A surface rich in arginine and lysine poses an awkward chemical problem. These side chains are flexible and well solvated, so a binder has to cover their hydrocarbon stems while leaving their charged tips with water or a polar partner. At this site on an AMMECR1 domain-containing protein from Trebouxiophyceae, they lie among hydrophobic residues and exposed backbone groups, which need partners of other kinds.

The target sequence is: MPFTAWLCVWCSPLFVTWNKQSRRGQRLRGCIGTLEPRHLHTALRDYALTSALRDRRFEPVSHREVASLSCKVSMLCAFEQASSWMDWTVGIHGLIIDFFVARCQRSATFLPEVAGHERWTREETIDSLIAKAGYVGPVTPALRASLTVTRYQSSAASLTYDQYCAAAQPAAARVQPAGGMTVTVPA

The starting design, a minibinder of 63 residues, is: DPDLLSDDELEELMRYYRKNPDYEPDFGYEKDPDGKTRYVVYFYSKKGDYKQYRYKGKGEIYQ

Modelled complex:
Amino acid sequence: MPFTAWLCVWCSPLFVTWNKQSRRGQRLRGCIGTLEPRHLHTALRDYALTSALRDRRFEPVSHREVASLSCKVSMLCAFEQASSWMDWTVGIHGLIIDFFVARCQRSATFLPEVAGHERWTREETIDSLIAKAGYVGPVTPALRASLTVTRYQSSAASLTYDQYCAAAQPAAARVQPAGGMTVTVPA
Amino acid sequence: DPDLLSDDELEELMRYYRKNPDYEPDFGYEKDPDGKTRYVVYFYSKKGDYKQYRYKGKGEIYQ
């Protein structure tokens, strides 16, 4: 009985990330997703809206901000149990950790690009992820060794607002498009 | 469960802490001994204070 029998061709775990252009470059504006496979047509719309409007860490995205945003869709794949908390590669793997605090299992995840963007070592990334899971206290080698670590990869595509506007123009009003990736936004 | 914040209470809490630059929120989840998922928001301060609250989530994962 394959554990992937419930996956369909159009289903994936996914995250939608909004970044906002600032003087220091791109900064996180919202990022919500799911680790359970969801049907992509509905999930893309739902998580695009949720990440922009309902990420409780931020005020809802306002109309005037839209032109300064970029959107990244990350579809998660290649989930593997890592053999240790060090058994993963910065820039390639996202992480899920699981561990126990007071008889409760805690979890947290980072997408593959997080450690590279923060310029973290593997240890710094793991320690940050332990903190993201709500652990307060010293992070000992024994704690790191006790983690259950799942590593995964993502297939991602992104567009800035300008790229979206260029792609949405009627073909008759444009120079012939290059053979690049195109994102279609439902009406 | 009387220990879980309602949606309204969570929104009010987030509004308060977003206006307080000393705290940064983050979101996680845990399983209690019965295997039920409980969603948690954490508030860390630069002074070392730490506050945590549980709420009824809808399965969303915050990056």
């Amino acid at each position: 009985m394959p554990f992937t029998a419930w996956l369909c061709v159009w289903c994936s775990p996914l995250f939608v990330t909004w970044n906002k252009q600032s003087r220091r470059g791109q900064r996180l504006r919202g990022c919500i997703g799911t680790l359970e496979p969801r049907h992509l047509h509905t999930a893309l719309r739902d998580y695009a809206l949720t990440s922009a409007l309902r990420d409780r860490r931020f005020e809802p995205v306002s109309h005037r901000e839209v032109a300064s945003l970029s959107c990244k869709v990350s579809m998660l794949c290649a989930f593997e149990q890592a053999s240790s908390w060090m058994d993963w590669t910065v820039g390639i793997h996202g992480l899920i950790i699981d561990f126990f605090v007071a008889r409760c299992q805690r979890s947290a995840t980072f997408l593959p690009e997080v450690a590279g963007h923060e310029r973290w070592t593997r240890e710094e990334t793991i320690d940050s992820l332990i903190a993201k899971a709500g652990y307060v206290g010293p992070v000992t080698p024994a704690l790191r060794a006790s983690l259950t670590v799942t590593r995964y990869q993502s297939s991602a595509a992104s567009l800035t607002y300008d790229q979206y506007c260029a792609a949405a123009q009627p073909a008759a009003a444009r120079v012939q498009p290059a053979g690049g990736m195109t994102v279609t936004v439902p009406a | 469960d009387p220990d879980l914040l309602s949606d309204d209470e969570l929104e009010e809490l987030m509004r308060y802490y977003r206006k307080n630059p000393d705290y940064e929120p983050d979101f996680g989840y845990e399983k209690d001994p019965d295997g039920k998922t409980r969603y948690v928001v954490y508030f860390y301060s630069k002074k070392g204070d730490y506050k945590q609250y549980r709420y009824k989530g809808k399965g969303e994962i915050y990056q």

All structures and outcomes here are computed rather than measured, with the effect of each edit judged from a prediction of the complex. Each round compares a variant with the working design, the best one up to that point.

At the start, the binder's first helix lies against the target loop around R56, and its first strand pairs with target Q105 and S107. Its next strands face the region around target G134, while its C-terminal tail runs along target C31 to G33.

## Round 1: M14D

M14D gives a large predicted loss. In the binder's first helix, M14 rests against target R56. Aspartate might seem a natural partner for arginine, but the variant cannot be placed on the target with confidence. The short, charged side chain probably cannot replace methionine's reach and nonpolar surface.

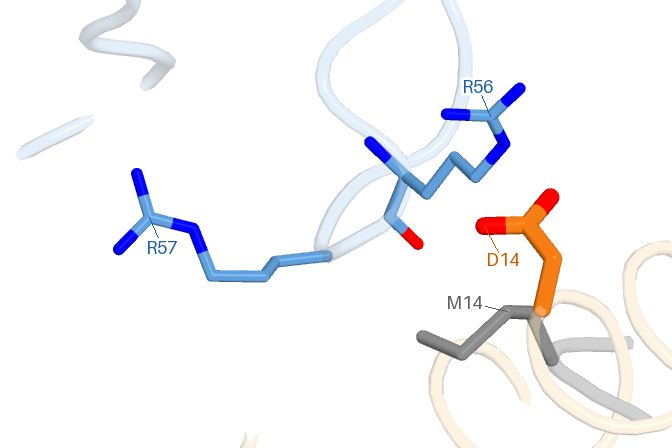
M14D laid onto the earlier design's pose, with the old side chain gray, the new one orange and target R56 and R57 blue. The close-ups each come from a single predicted structure, whose polar contacts are dashed; the text counts only contacts that most of the models share.

## Round 2: I61F

With I61F, predicted binding is greatly reduced. Binder I61, in the tail, contacts target F15 and L35 while its backbone hydrogen bonds to that of target G33. The variant has no reliable docking arrangement. One plausible reading is that the larger, flat ring fits poorly where the backbone must also stay close to the target.

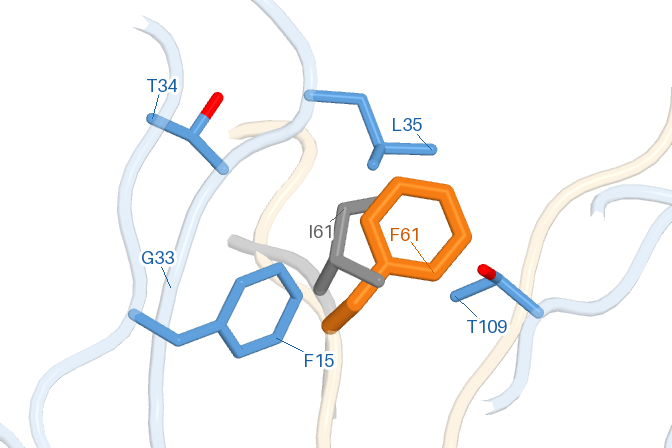
I61F with target F15, G33, T34, L35 and T109.

## Round 3: D32M

D32M brings a large predicted loss. Binder D32, in the first strand, has no persistent contact with the target, yet the whole complex becomes uncertain when methionine replaces it. The contacts do not explain this, although the aspartate may help maintain the binder's own shape.

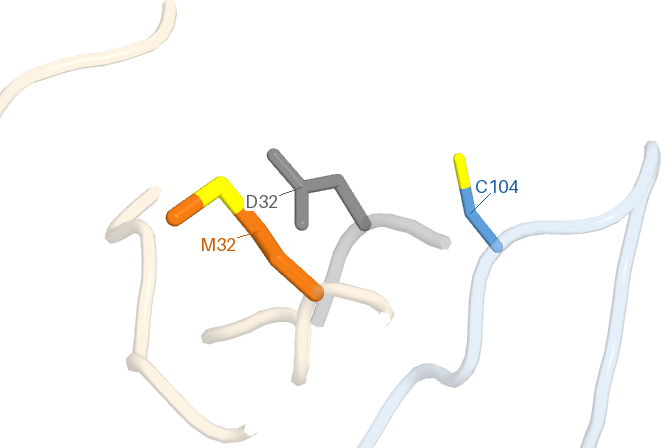
D32M with target C104.

## Round 4: Q63I

Q63I reduces predicted binding. The binder's terminal Q63 lies against target F15, C31, F110 and L111. It hydrogen bonds to the backbone of target C31 and L111, and through its own backbone to target K132. The variant's placement is too uncertain to assign new contacts, but losing the side-chain amide may leave polar groups in this largely hydrophobic patch unsatisfied.

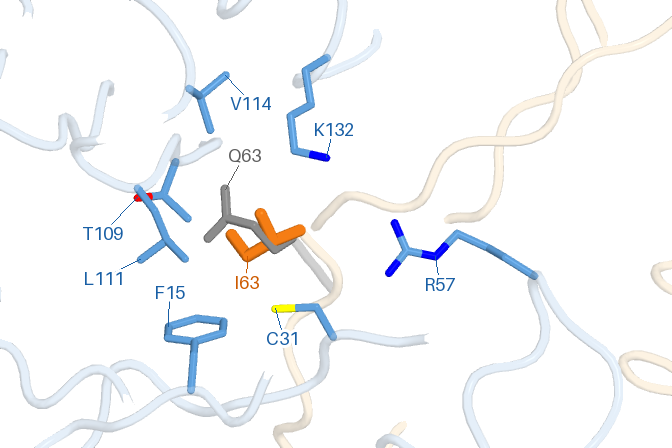
Q63I among target residues including F15, C31, L111 and K132.

## Round 5: G28S

G28S yields a predicted gain. In the binder's first strand, G28 only grazes target S107 and K132, whereas serine hydrogen bonds to the S107 backbone. That bond may help, as may replacing a flexible glycine within a strand. The gain comes even though binder E30 and Y42 lose their packing against target R106, and Y42 its bond to the backbone of target A133. G28S joins the working design.

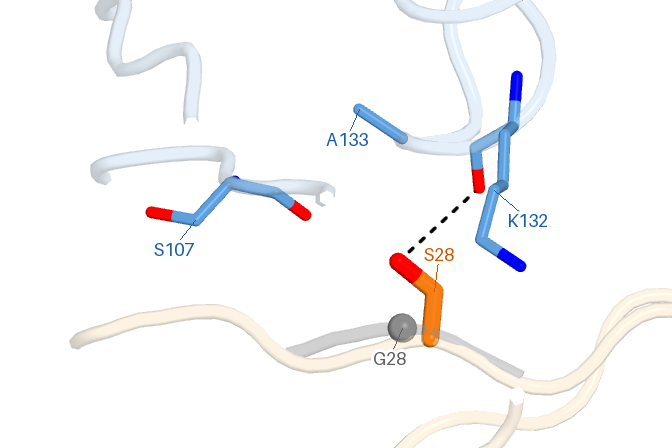
G28S with target S107, K132 and A133.

## Round 6: Q63I with S28 present

Q63I, now made in the serine-containing design, again gives a predicted loss. This time the new contacts can be read. Isoleucine still touches target F15, C31 and L111, but gives up target F110, the backbone pairing with C31 and the bond that glutamine here makes to the backbone of target T109. Its own backbone bonds to target R57 instead of K132. Hydrophobic contact alone seems a poor substitute for glutamine's hydrogen bonding, and Q63 stays.

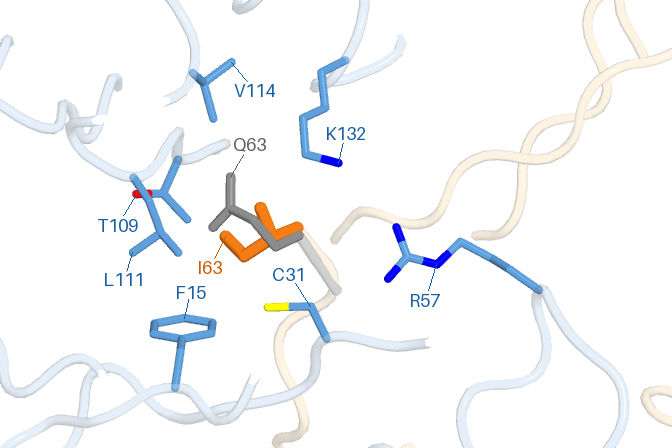
Q63I with target residues including F15, C31, R57, T109 and L111.

## Round 7: Y29W

With Y29W, predicted binding is greatly improved. In the working design, binder Y29 on the first strand meets only target S107. Tryptophan spreads across target L35, I96, S107, A108 and T109, and its backbone pairs with that of S107. The larger indole probably fills a partly hydrophobic surface that tyrosine leaves uncovered. Elsewhere, binder M14 and P25 settle against target R57, and binder D26 against target K132. The edit is carried forward.

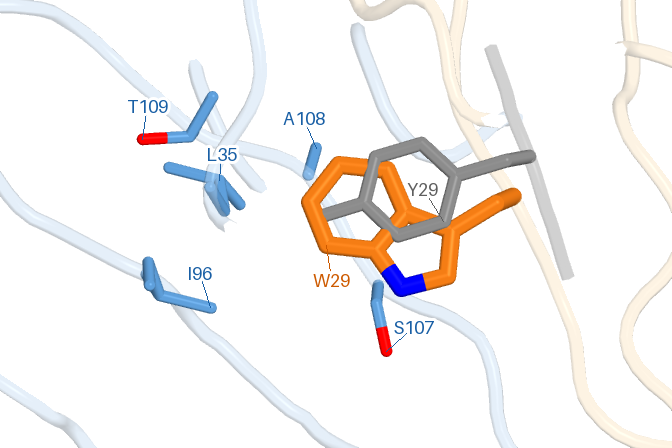
Y29W with target L35, I96, S107, A108 and T109.

## Round 8: R18K

R18K leads to a predicted loss. From the first helix, binder R18 forms a salt bridge with target E59, hydrogen bonds to the backbone of target R56 and leans on target R57 and F58. Lysine keeps only the salt bridge, and binder P25 also parts from target R57. Charge is apparently just part of the job, since arginine's flat guanidinium offers more surface and more hydrogen bond donors. R18 is retained.

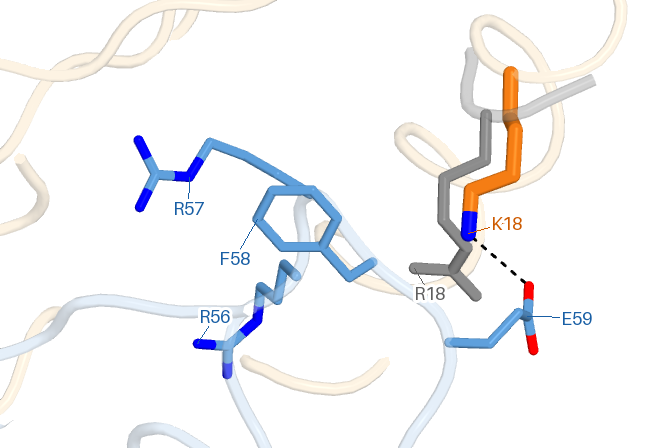
R18K with target R56, R57, F58 and E59.

## Round 9: Y44R

Y44R leaves predicted binding essentially unchanged. Binder Y44, on the second strand, has no lasting target contact in the current working design. Arginine reaches target A131 and hydrogen bonds to its backbone, but the cost of ordering and desolvating a long side chain may cancel the benefit. The working design keeps tyrosine.

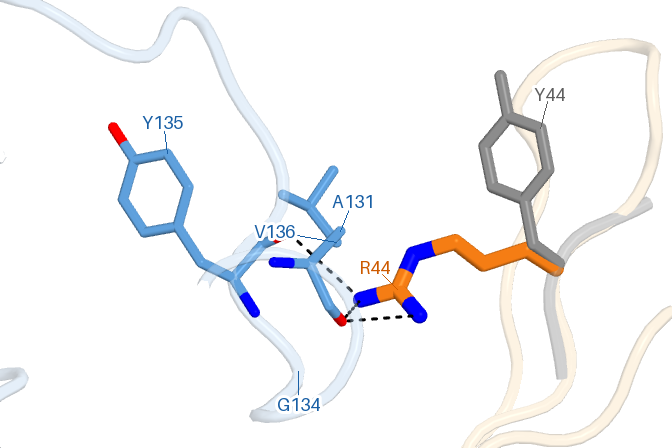
Y44R with target A131, G134, Y135 and V136.

## Round 10: E11D

E11D produces no clear predicted gain or loss. Either acid at this position in the binder's first helix forms a salt bridge with target R56, and in the variant binder D7 pairs with that arginine too. The flexible partner can presumably accommodate either length. The edit is not taken up.

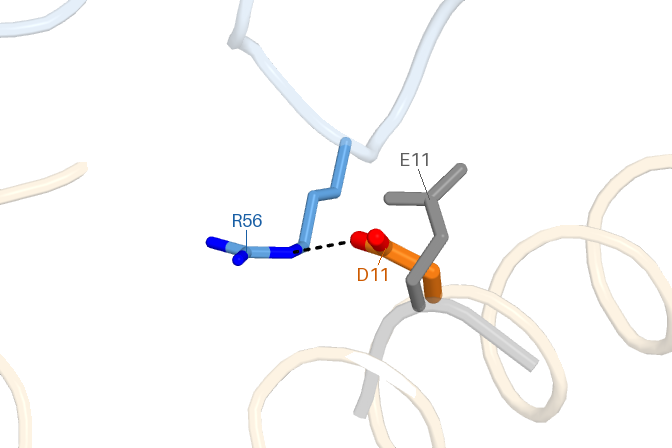
E11D with target R56.

## Round 11: W29Q

Predicted binding is reduced by W29Q. Where the binder's tryptophan covers target L35, I96 and S107 to T109, glutamine merely brushes target Q105, R106 and S107. Binder M14 and P25 also lose touch with target R57. Together with the tyrosine comparison, this suggests that a broad ring system at position 29 helps seat the wider interface. W29 remains.

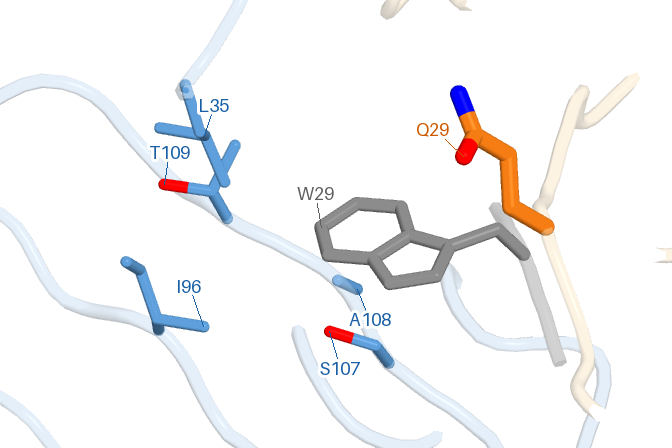
W29Q with target L35, I96 and S107 to T109.

## Round 12: R18A

R18A results in a predicted loss. Alanine keeps none of the binder arginine's contacts with target R56 to E59, and binder M14 slips off target R57. Since both lysine and alanine fall short, the likely advantage of arginine is its combination of charge, hydrogen bonding and packing. The working design stands.

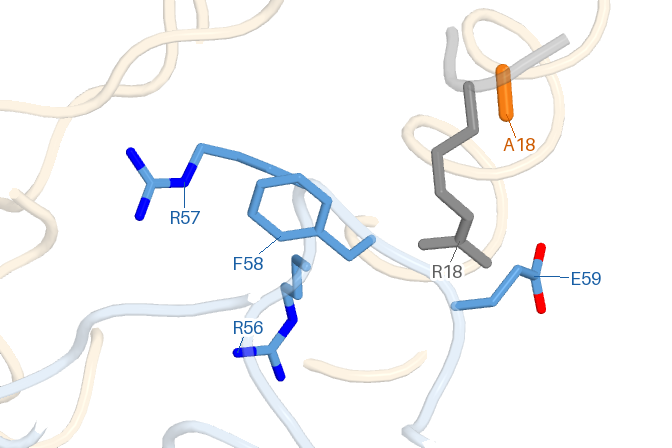
R18A with target R56 to E59.

## Round 13: Y62F

Y62F lowers predicted binding. In the binder's tail, Y62 sits against target I32, D55 and R57 and hydrogen bonds to target R56. Phenylalanine retains I32 and D55 but loses the arginines. Its binder neighbours also give up contacts, I61 with target L35 and Q63 with target F110. The hydroxyl probably helps position the ring and the tail around it, and Y62 is kept.

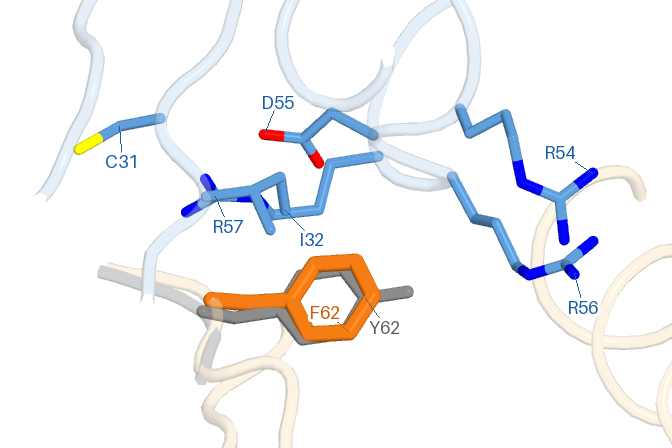
Y62F with target residues including I32, D55, R56 and R57.

## Round 14: S28Q

S28Q causes a large predicted loss. Binder S28 now lies against target A133. Glutamine keeps that contact and adds a hydrogen bond to target R106, but binder E11 loses its salt bridge to target R56, and binder M14 and R18 separate from target R57. The longer side chain may shift the binder enough to loosen the helix's contacts. Serine stays.

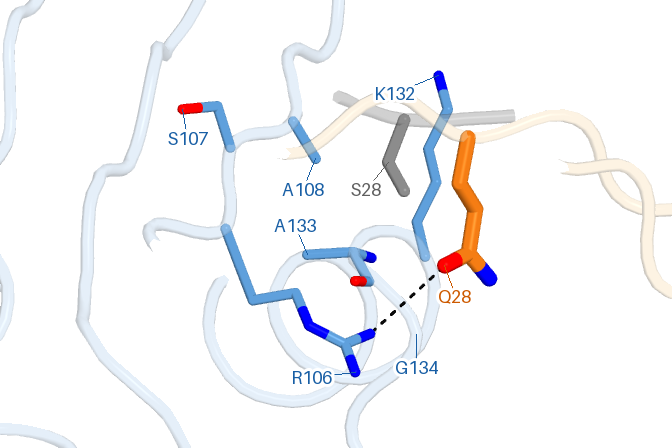
S28Q with target residues including R106, S107, K132 and A133.

## Round 15: Y42T

Y42T improves predicted binding. On the binder's second strand, tyrosine and threonine both contact target G134, so the differences lie elsewhere. Binder S28 and Q52 gain hydrogen bonds to the backbone of target A133 and G134 respectively, and the backbone of binder Q63 bonds to target R57, although binder I61 leaves target L35. A smaller residue that favors strand geometry may let the sheet sit more snugly. Y42T enters the working design.

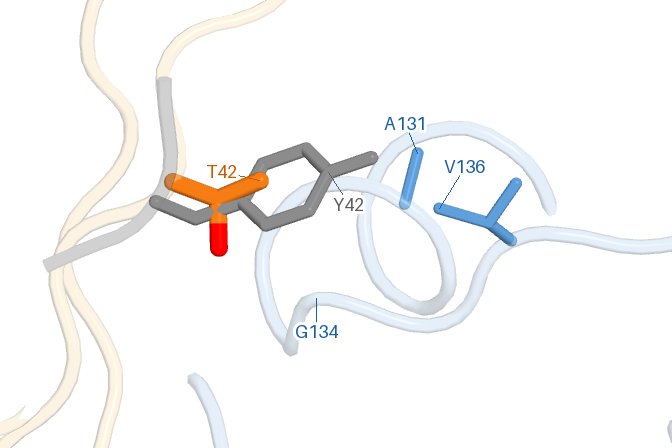
Y42T with target A131, G134 and V136.

## What this target wants from a binder

The best design of the series carries G28S/Y29W/Y42T. Its interface is modelled with confidence, and its predicted binding is greatly improved over the start.

Its sequence is: DPDLLSDDELEELMRYYRKNPDYEPDFSWEKDPDGKTRYVVTFYSKKGDYKQYRYKGKGEIYQ

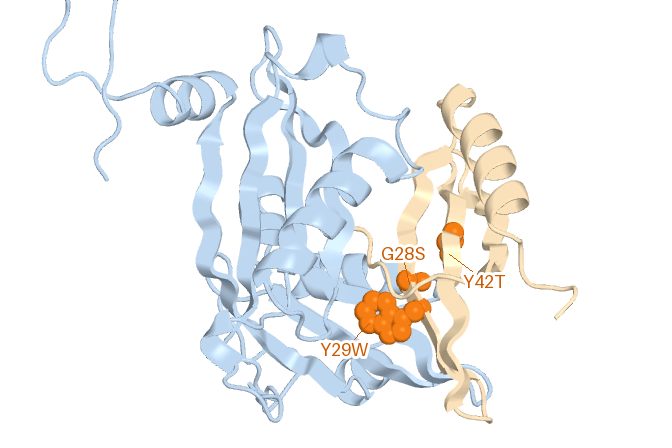
The whole final complex, with the target pale blue, the binder pale orange and the side chains changed by G28S/Y29W/Y42T as orange spheres.

In the binder's sheet, the predictions favor tryptophan at 29, where it reaches target L35 and I96 while its backbone pairs with target S107. Next to it, binder position 28 does best with serine, glycine perhaps being too flexible and glutamine too long. Facing target G134, compact threonine is preferred to tyrosine at binder position 42.

Against the target loop from R56 to E59, the predictions favor the binder's nonpolar M14, the guanidinium of its R18 and the hydroxyl-bearing ring of its Y62. In the rest of the binder's tail they favor branched, aliphatic I61 and an amide at 63, both with their backbones paired to the target strand. Binder positions 11 and 44 tolerate the replacements tried.

The predictions argue against aspartate at binder position 14, extra bulk at 28 or 61, and side chains with less hydrogen bonding capacity at 18, 62 or 63. They also disfavor methionine in place of binder D32, a reminder that a residue without steady target contacts is not necessarily free to change.